The target is a VOC family protein from Pseudomonadota, possibly a single domain of it, and the binder is an antibody Fv.

Target sequence: MSREQQRRNLPVWFEIPVSDMPRAIRFYEILFQSSLIRQNAGPMDLAVFPRRDEGGTTGCLARGEMLKPGSDGTVVYLNADPLLDQALERVRAAGGEVLVPRTELPDDIGCFALFRDCEGNRIGLHALA

Starting design: VH: DVQLQESGPSLVKPSQTLSLTCSVTGDSIINNPWSWIRKFPGNRLEYMGYVFSEEEIFYNPSLKSRISITRDTSKNQYYLDLNSVTTEDTATYYCANLSRAYWGQGTLVTVSA VL: DIVLTQSPATLSVTPGNSVSLSCRASQSILLYLHWYQQKSHESPRLLIKYANMLMSGIPSRFRGRGRGTRFRLSINSVETEDFGMYFCQQVQDDNYTFGGGTKLEIK

Folding the sequences together gives this model.
Amino acid sequence: MSREQQRRNLPVWFEIPVSDMPRAIRFYEILFQSSLIRQNAGPMDLAVFPRRDEGGTTGCLARGEMLKPGSDGTVVYLNADPLLDQALERVRAAGGEVLVPRTELPDDIGCFALFRDCEGNRIGLHALA
Amino acid sequence: DVQLQESGPSLVKPSQTLSLTCSVTGDSIINNPWSWIRKFPGNRLEYMGYVFSEEEIFYNPSLKSRISITRDTSKNQYYLDLNSVTTEDTATYYCANLSRAYWGQGTLVTVSA
Amino acid sequence: DIVLTQSPATLSVTPGNSVSLSCRASQSILLYLHWYQQKSHESPRLLIKYANMLMSGIPSRFRGRGRGTRFRLSINSVETEDFGMYFCQQVQDDNYTFGGGTKLEIK
Repeated sequence: MSREQQRRNLPVWFEIPVSDMPRAIRFYEILFQSSLIRQNAGPMDLAVFPRRDEGGTTGCLARGEMLKPGSDGTVVYLNADPLLDQALERVRAAGGEVLVPRTELPDDIGCFALFRDCEGNRIGLHALA
Repeated sequence: DVQLQESGPSLVKPSQTLSLTCSVTGDSIINNPWSWIRKFPGNRLEYMGYVFSEEEIFYNPSLKSRISITRDTSKNQYYLDLNSVTTEDTATYYCANLSRAYWGQGTLVTVSA
Repeated sequence: DIVLTQSPATLSVTPGNSVSLSCRASQSILLYLHWYQQKSHESPRLLIKYANMLMSGIPSRFRGRGRGTRFRLSINSVETEDFGMYFCQQVQDDNYTFGGGTKLEIK
């Protein structure tokens, strides 16, 4: 299959800034019940989330001199299917803080929440249930 | 598949430096941290430390004055040096990638006069 | 410094019976605990990550539970291949400390 036959989502990559990469990897591995692969990418240190399906977007944790964890700016919403409250319990168990609890969205869009990760970033979660 | 193989001397005299090599195939050592662990007689495991890069190395505080962990990315190898050994350093030494859960087979190093 | 205390030191069991192994941390380590098995003349084998996450290829008779300072590894219907040493390891900080181990042996 050629590259012209593959679709791309509007976001193709995301980066979550971290200062303590080992700690951040452990947090997100608990949250998503999956393993991250840590890589060097020139001046940046990355830990890549596995893709969940073909053609889907993924991203990474990123450590670099100019990357600062924080609660300002863009909020990425990560897939917490199948059950948002189970993901939120894993956030708490891994040492994160729930900022906005499970909130229903209209029109069968699902539900969302916001949390603060171990690095102080503000991150969204979305699930259908 | 990733394979790790420890190599080095099986006998070291007290006060000398214990030097081991871990040779890695199937993955690049620039990915993930790479660790040394040892198992003493009596089945006690001790985490010794890891190397991720020249700027990110961890040493167990109990060994900090004696241990060095380094790497050579061109050879895809990483190394353990343990200075001023005593008979209490007699152990089976393992290299490992704990992130991927891969371990070498281990090498027994005996420290005796 | 985080200290892990495993008990009992030795556990004798008849194959087919179930067992539970204990690991206690000197301070809360949340879910940051792994379980390993080591058989004679073999390298350690990771069974469970982060207290309860069963590794691929590990039989479902193994189950981890606990958080904070108290953790348990359960083996339902022990098989002859399960005998050996079991270690817990904390991974909350970079000094990945091991417990003293529990020897699982045939009764």

All structures and outcomes here come from computation, with no experimental measurement. Numbering is sequential along each chain. Binder residues are marked VH or VL, and unmarked residues belong to the target.

VH sits against a target strand, where VH Asn32 hydrogen-bonds to the Arg38 backbone and VH Phe52 lies across Arg38, Asn40 and Asp45. VH Glu56 forms salt bridges with Arg38 and Arg63, though it is also near the like-charged Asp45.

VL covers the target's helices. VL Tyr32 and VL Tyr50 rest on Arg26 and Ile30, hydrogen-bonding to the Ala94 backbone and Glu29 respectively. Arg26 also meets the backbone of VL Val91 and VL Gln92 and pairs with VL Asp94. From the framework, VL Lys49 pairs with Glu29 and VL Arg67 with Glu89.

Each step is compared with the reference, the best design so far, which changes only when a step improves on it.

Problem 1. Statement: VL Y32W + VL V91A + VL D94Y + VL Y96W would impair recognition of the target. True?

Solution. True, predicted recognition is greatly impaired. No reliable complex emerges, so only the old contacts offer clues. Tryptophan lacks the hydroxyl that VL Tyr32 can offer Ala94, alanine gives Arg26 less surface than VL Val91, and tyrosine cannot keep the salt bridge of VL Asp94. All these positions, including the more peripheral VL Tyr96, border Arg26, suggesting that its surroundings are sensitive.

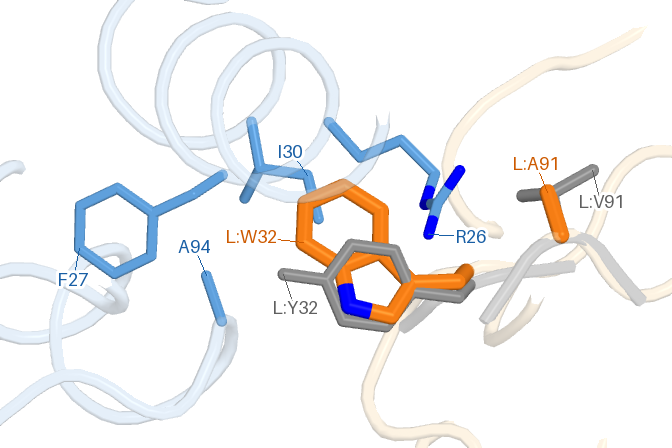
VL Y32W and VL V91A are overlaid on the earlier pose near Arg26, Ile30 and Ala94, with old side chains gray, new ones orange and target residues blue. In every panel, a dashed line is a polar contact in that particular model; the text counts only contacts that most of the models share.

Problem 2. Assess whether VH I30T + VH P33E damages binding to the target.

Solution. It doesn't; predicted binding improves, and this becomes the reference. VH Pro33 only grazes Arg38, whereas glutamate forms a salt bridge with it. VH Thr30 brushes Asn40 just as isoleucine does, and VL Arg67 gains contact with Ala93. The new charge pair is the likeliest explanation, although neither mutation is tested alone.

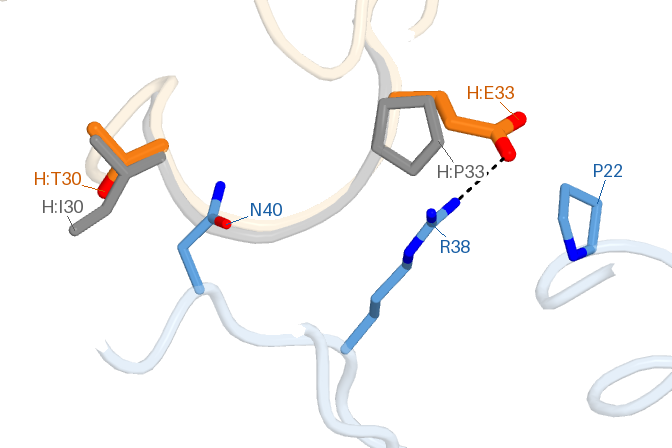
VH I30T and VH P33E are shown with Pro22, Arg38 and Asn40.

Problem 3. Would the VH E56W + VL Y50L + VL V91W variant hurt the binder's grip on the target?

Solution. Yes, it is expected to weaken binding severely, and its placement is uncertain. Replacing VH Glu56 removes the charge facing Arg38 and Arg63. Leucine cannot make the hydrogen bond from VL Tyr50 to Glu29, and tryptophan may be too bulky where VL Val91 meets Arg26.

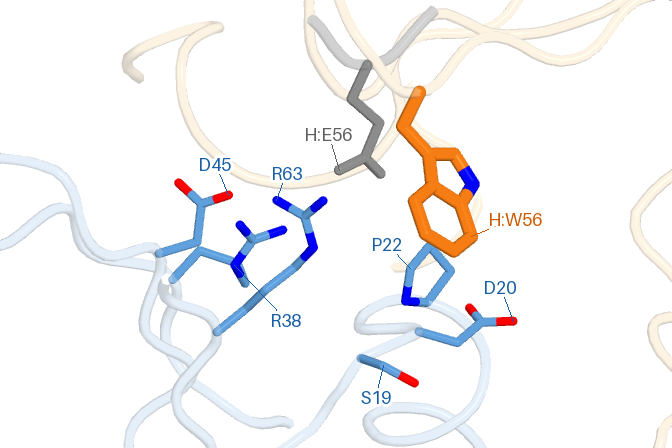
VH E56W is shown with Pro22, Arg38, Asp45 and Arg63.

Problem 4. Statement: VH N32Y + VL L31F + VL Y32F + VL Y50G would impair recognition. True?

Solution. True, modelled recognition falls sharply, with no dependable pose. Glycine removes the whole ring that VL Tyr50 lays over Arg26, Glu29 and Ile30, while VL Phe32 keeps a ring but lacks the hydroxyl for Ala94. Larger side chains also replace VL Leu31, beside Ile30 and Ala93, and VH Asn32, which only skims Arg38 in this reference. Lost contacts and crowding could each contribute.

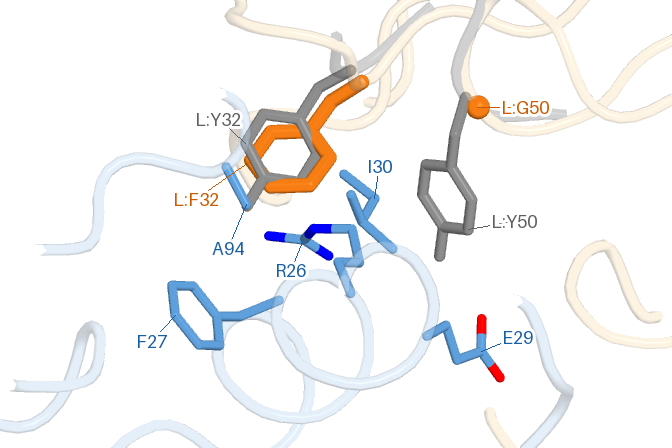
VL Y32F and VL Y50G are superposed on the earlier pose near Arg26, Glu29, Ile30 and Ala94.

Problem 5. Assess whether VH N31S + VH F52H + VL L30I damages binding.

Solution. It does; computed binding suffers badly, and the complex cannot be placed reliably. VH Asn31 has only slight contact with Arg38 and Gln39, and VL Leu30 rests on Ala94. VH Phe52 has the broadest footprint, so its smaller, more polar replacement is a plausible cause.

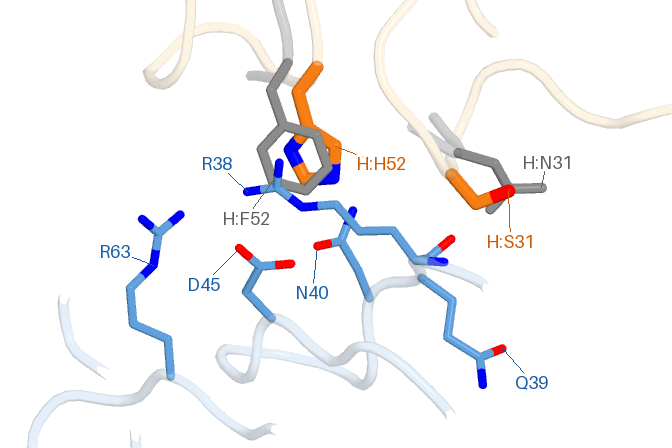
VH F52H and VH N31S appear with Arg38, Gln39, Asn40 and Asp45.

Problem 6. Would VH N31F + VH E33I + VL L30W + VL V91F hurt the binder's grip?

Solution. Yes, predicted binding is far weaker, without a trustworthy pose. Isoleucine cannot sustain the salt bridge from VH Glu33 to Arg38. The other mutations put large rings near Gln39, Ala94 and Arg26, and such added hydrophobic surface usually helps only where there is room for it.

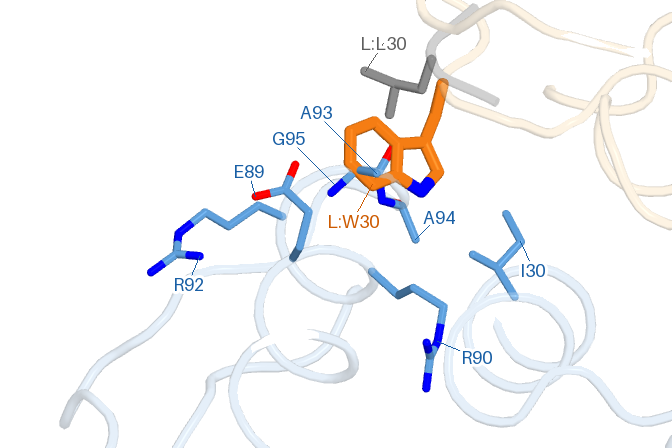
VL L30W is laid onto the earlier pose beside Ala93, Ala94 and Gly95.

Problem 7. Statement: VH N31R + VH E56D + VL L30Y + VL M55Q would impair recognition. True?

Solution. Not true; predicted recognition improves, and these mutations carry forward. The long VH Arg31 side chain lies against Ile37 and Gln39, where asparagine makes only glancing contact with the strand. VH Asp56 keeps the salt bridges to Arg38 and Arg63, and VL Tyr30 spreads over Ala93, Ala94 and Gly95. VL position 55 has no lasting contact either way.

Elsewhere, VH Phe52 reaches Gln39 and VL Leu31 gains a backbone hydrogen bond with Ala93. Broader coverage may outweigh the loss of the VL Lys49 salt bridge to Glu29 and of VL Arg67 contact with Ala93.

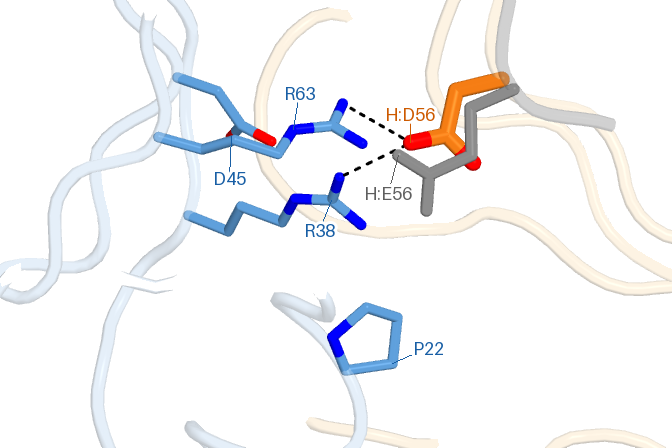
VH E56D is shown beside Arg38, Asp45 and Arg63.

Problem 8. Assess whether VH Y50F + VH F52N + VH S53N + VL D93I damages binding.

Solution. It does; modelled binding is much worse. VH Asn52 merely brushes Pro22, abandoning the patch that phenylalanine covers, and the other mutated positions lose their faint contacts. Although VH Arg31 and VH Asn32 now lean on Arg38, the former leaves Ile37, the latter loses its backbone-to-backbone hydrogen bond, and the VH Glu33 salt bridge breaks. This suggests that the VH side has slipped, perhaps for want of the ring at VH position 52.

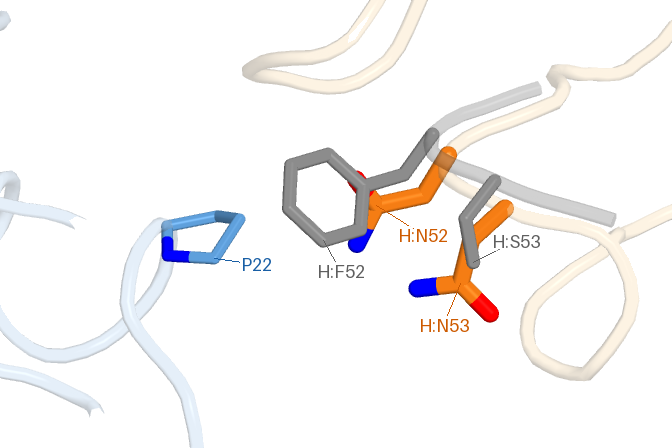
VH F52N and VH S53N are shown near Pro22, with the old binder overlaid on the new pose.

Problem 9. Would VH N32R + VL D93I + VL Y96F hurt the binder's grip?

Solution. Yes, a large loss of binding is predicted, and no convincing pose is found. In this reference VH Asn32 hydrogen-bonds to the Arg38 backbone, so arginine would bring bulk and like charge to a close fit. VL Tyr96 now hydrogen-bonds to Arg26, which a phenylalanine side chain cannot do. VL Asp93 is only marginally in contact with Arg26.

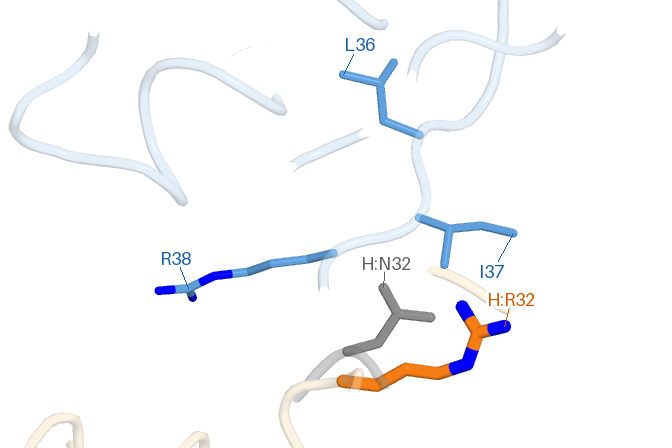
VH N32R is superposed on the earlier pose beside Leu36, Ile37 and Arg38.

Problem 10. Statement: VH E33D + VH Y50S + VL D94S would impair recognition. True?

Solution. True, computed recognition drops steeply. VH Asp33 preserves the salt bridge to Arg38, but VL Ser94 gives up the one to Arg26 and only grazes Pro22, against which aspartate rests. VH Ser50 also loses a slight touch on Pro22. The missing charge at Arg26 is the most visible candidate, though it is not isolated.

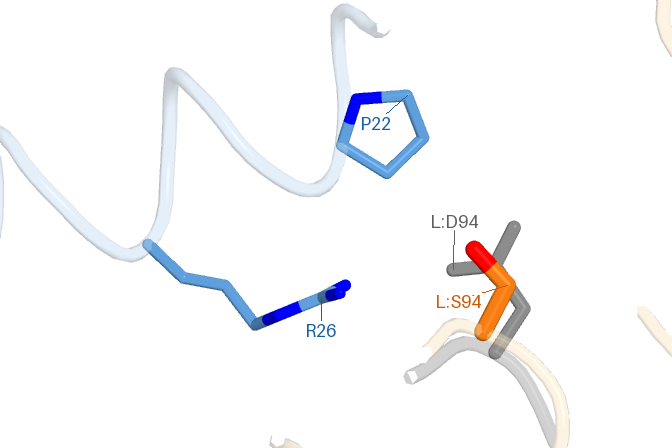
VL D94S is shown with Pro22 and Arg26.

Problem 11. Assess whether VH E54D + VL Y96L damages binding.

Solution. It does; binding is expected to suffer heavily. VH position 54 makes no steady contact with either side chain, whereas VL Leu96 loses the tyrosine's hydrogen bond to Arg26. VH Asn32 also loses a hydrogen bond to the Arg38 backbone. The VL mutation looks the likelier cause, but an indirect effect of the VH mutation remains possible.

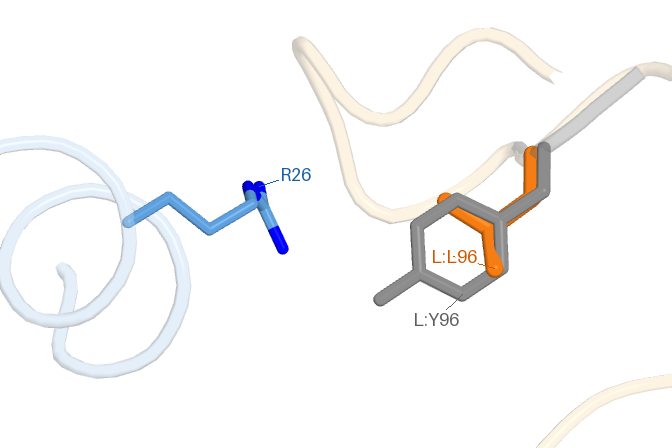
VL Y96L is shown next to Arg26.

Problem 12. Would VH F52L + VL Y50Q + VL D94N hurt the binder's grip?

Solution. Yes, modelled binding weakens greatly, leaving the pose unresolved. Each mutation keeps one property and drops another. Leucine is hydrophobic but lacks the flat face of VH Phe52. Glutamine can hydrogen-bond but lacks the ring that VL Tyr50 sets on the helix. Asparagine matches VL Asp94 in size but offers Arg26 no charge.

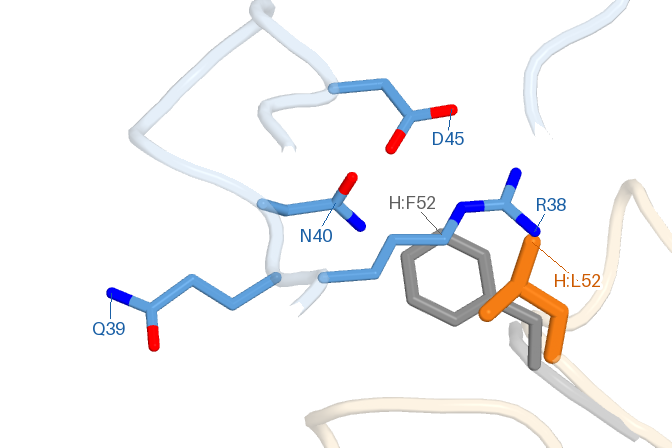
VH F52L is overlaid on the earlier pose near Arg38, Gln39, Asn40 and Asp45.

Problem 13. Statement: VH F52T + VL Y30V + VL Y96Q would impair recognition. True?

Solution. True, predicted recognition is far poorer, and no reliable arrangement appears. Rings disappear from the Arg38 patch, from beside Ala93 to Gly95, and from next to Arg26. The smaller replacements probably cannot span the same surfaces, but their separate costs are unknown.

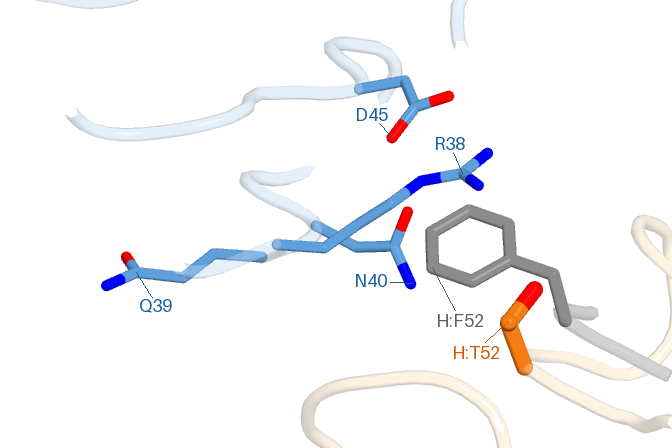
VH F52T is shown with Arg38, Gln39, Asn40 and Asp45.

Problem 14. Assess whether VH F52D + VH D56Q + VL Y50N damages binding.

Solution. It does; computed binding deteriorates severely, with no settled pose. An acid might seem to suit Arg38, but at VH position 52 it replaces a broad ring and could be repelled by Asp45. Meanwhile, VH Gln56 has no charge for Arg38 and Arg63, and VL Asn50 is probably too short to cover Arg26, Glu29 and Ile30.

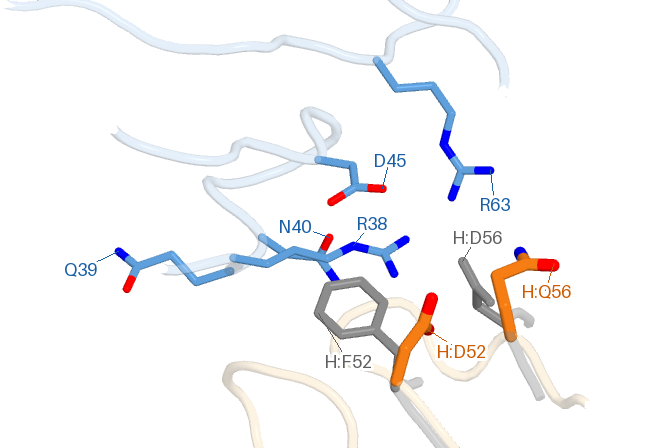
VH F52D and VH D56Q are laid onto the earlier pose near Arg38, Asn40, Asp45 and Arg63.

Problem 15. Would VH F52N + VH D56S + VL V91L hurt the binder's grip?

Solution. Yes, binding is expected to be much weaker, and the modelled placement is unreliable. Arg38 is denied both the VH Phe52 ring and the VH Asp56 charge. Leucine also changes the shape of VL position 91, which might disturb its backbone hydrogen bond to Arg26.

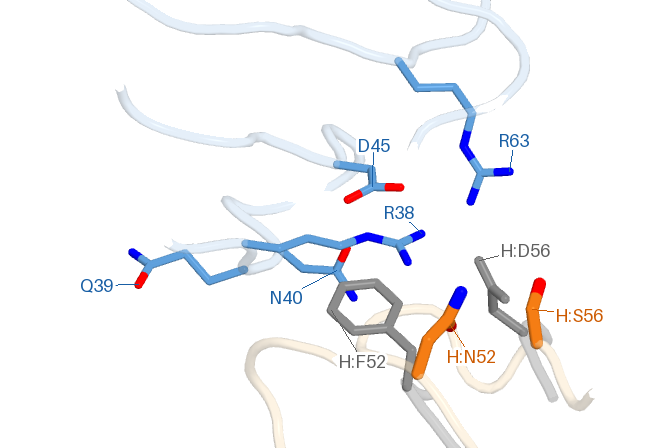
VH F52N and VH D56S are superposed on the earlier pose near Arg38, Asn40, Asp45 and Arg63.

Problem 16. Statement: VL Y30L + VL L31A + VL Q92E would impair recognition. True?

Solution. Not true; predicted recognition improves, making this the reference. VL Leu30 only skims Ala93 to Gly95. VL Ala31 gives up contact with Ile30 but stays against Ala93 and keeps its backbone hydrogen bond there, while VL Arg67 regains contact with Ala93. VL Glu92 still binds Arg26 through its backbone.

The contacts do not readily explain the gain. Alanine may ease the fit, or the extra negative charge may favor Arg26 even without a salt bridge.

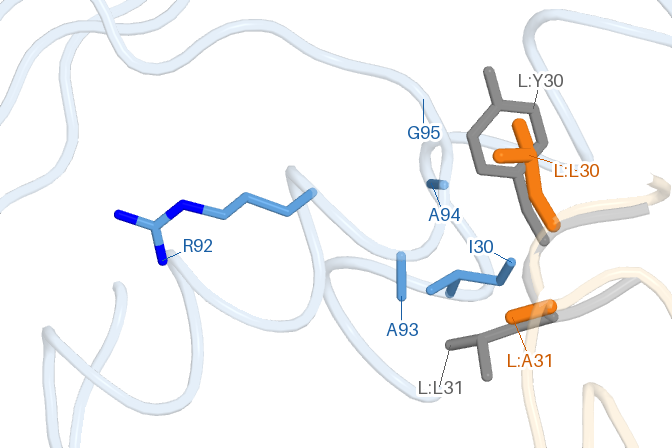
VL Y30L and VL L31A are shown with Ile30, Ala93, Ala94 and Gly95.

Problem 17. Assess whether VH R31N + VL A31L + VL E92Q damages binding.

Solution. It does; predicted binding suffers, so the reference stands. VH Asn31 loses the arginine's hold on Ile37 and Gln39. VL Leu31 recovers Ile30 but loses the backbone hydrogen bond to Ala93, and VL Arg67 leaves Ala93 too. VL Gln92 keeps its backbone bond to Arg26. These reversions support the three replaced residues as a group, without showing which matters most.

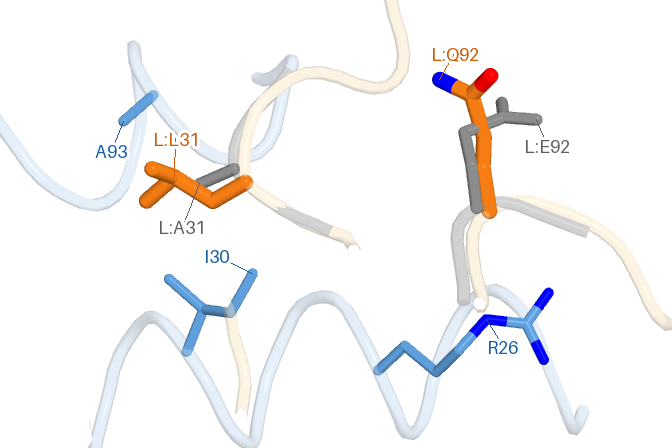
VL A31L and VL E92Q are shown with Arg26, Ile30 and Ala93.

The best design is that of step 16, whose predicted binding is far better than the starting design's and whose interface is modelled with confidence. It carries VH I30T + VH N31R + VH P33E + VH E56D + VL L31A + VL M55Q + VL Q92E.

Final design: VH: DVQLQESGPSLVKPSQTLSLTCSVTGDSITRNEWSWIRKFPGNRLEYMGYVFSEEDIFYNPSLKSRISITRDTSKNQYYLDLNSVTTEDTATYYCANLSRAYWGQGTLVTVSA VL: DIVLTQSPATLSVTPGNSVSLSCRASQSILAYLHWYQQKSHESPRLLIKYANMLQSGIPSRFRGRGRGTRFRLSINSVETEDFGMYFCQQVEDDNYTFGGGTKLEIK

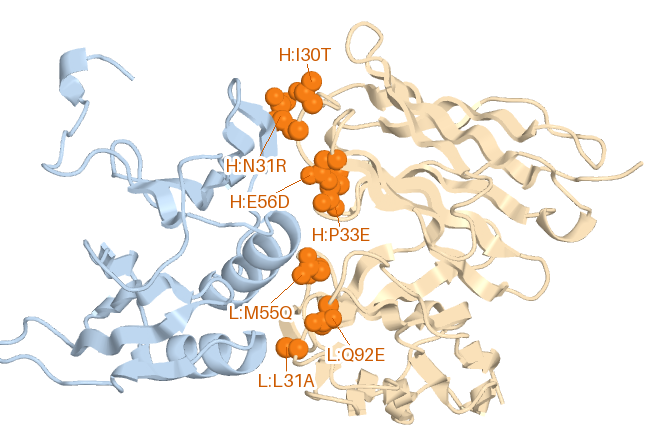
The whole final complex has the target in pale blue, the binder in pale orange and side chains that differ from the start as orange spheres.

The predictions favor a binder that surrounds the target's Arg38 and Arg26 with acids, rings and hydrogen bonds. At Arg38, that means acidic side chains at VH positions 33 and 56, the flat ring of VH Phe52, and a compact VH Asn32 against the backbone, with VH Arg31 extending over Ile37 and Gln39.

At Arg26, they favor the charge of VL Asp94, the hydroxyl of VL Tyr96, and backbone bonds from VL Val91 and VL Glu92. VL Tyr32 and VL Tyr50 cover that helix while hydrogen-bonding to Ala94 and Glu29, and a small VL Ala31 suits Ala93.

The changes to avoid are neutralizing the acids that form these salt bridges, replacing VH Phe52 or the contacting VL tyrosines at positions 32, 50 and 96, and resizing VL Val91 or enlarging VH Asn32. Every variant with such a change has much weaker predicted binding, but because mutations always come in groups, each individual preference remains an inference.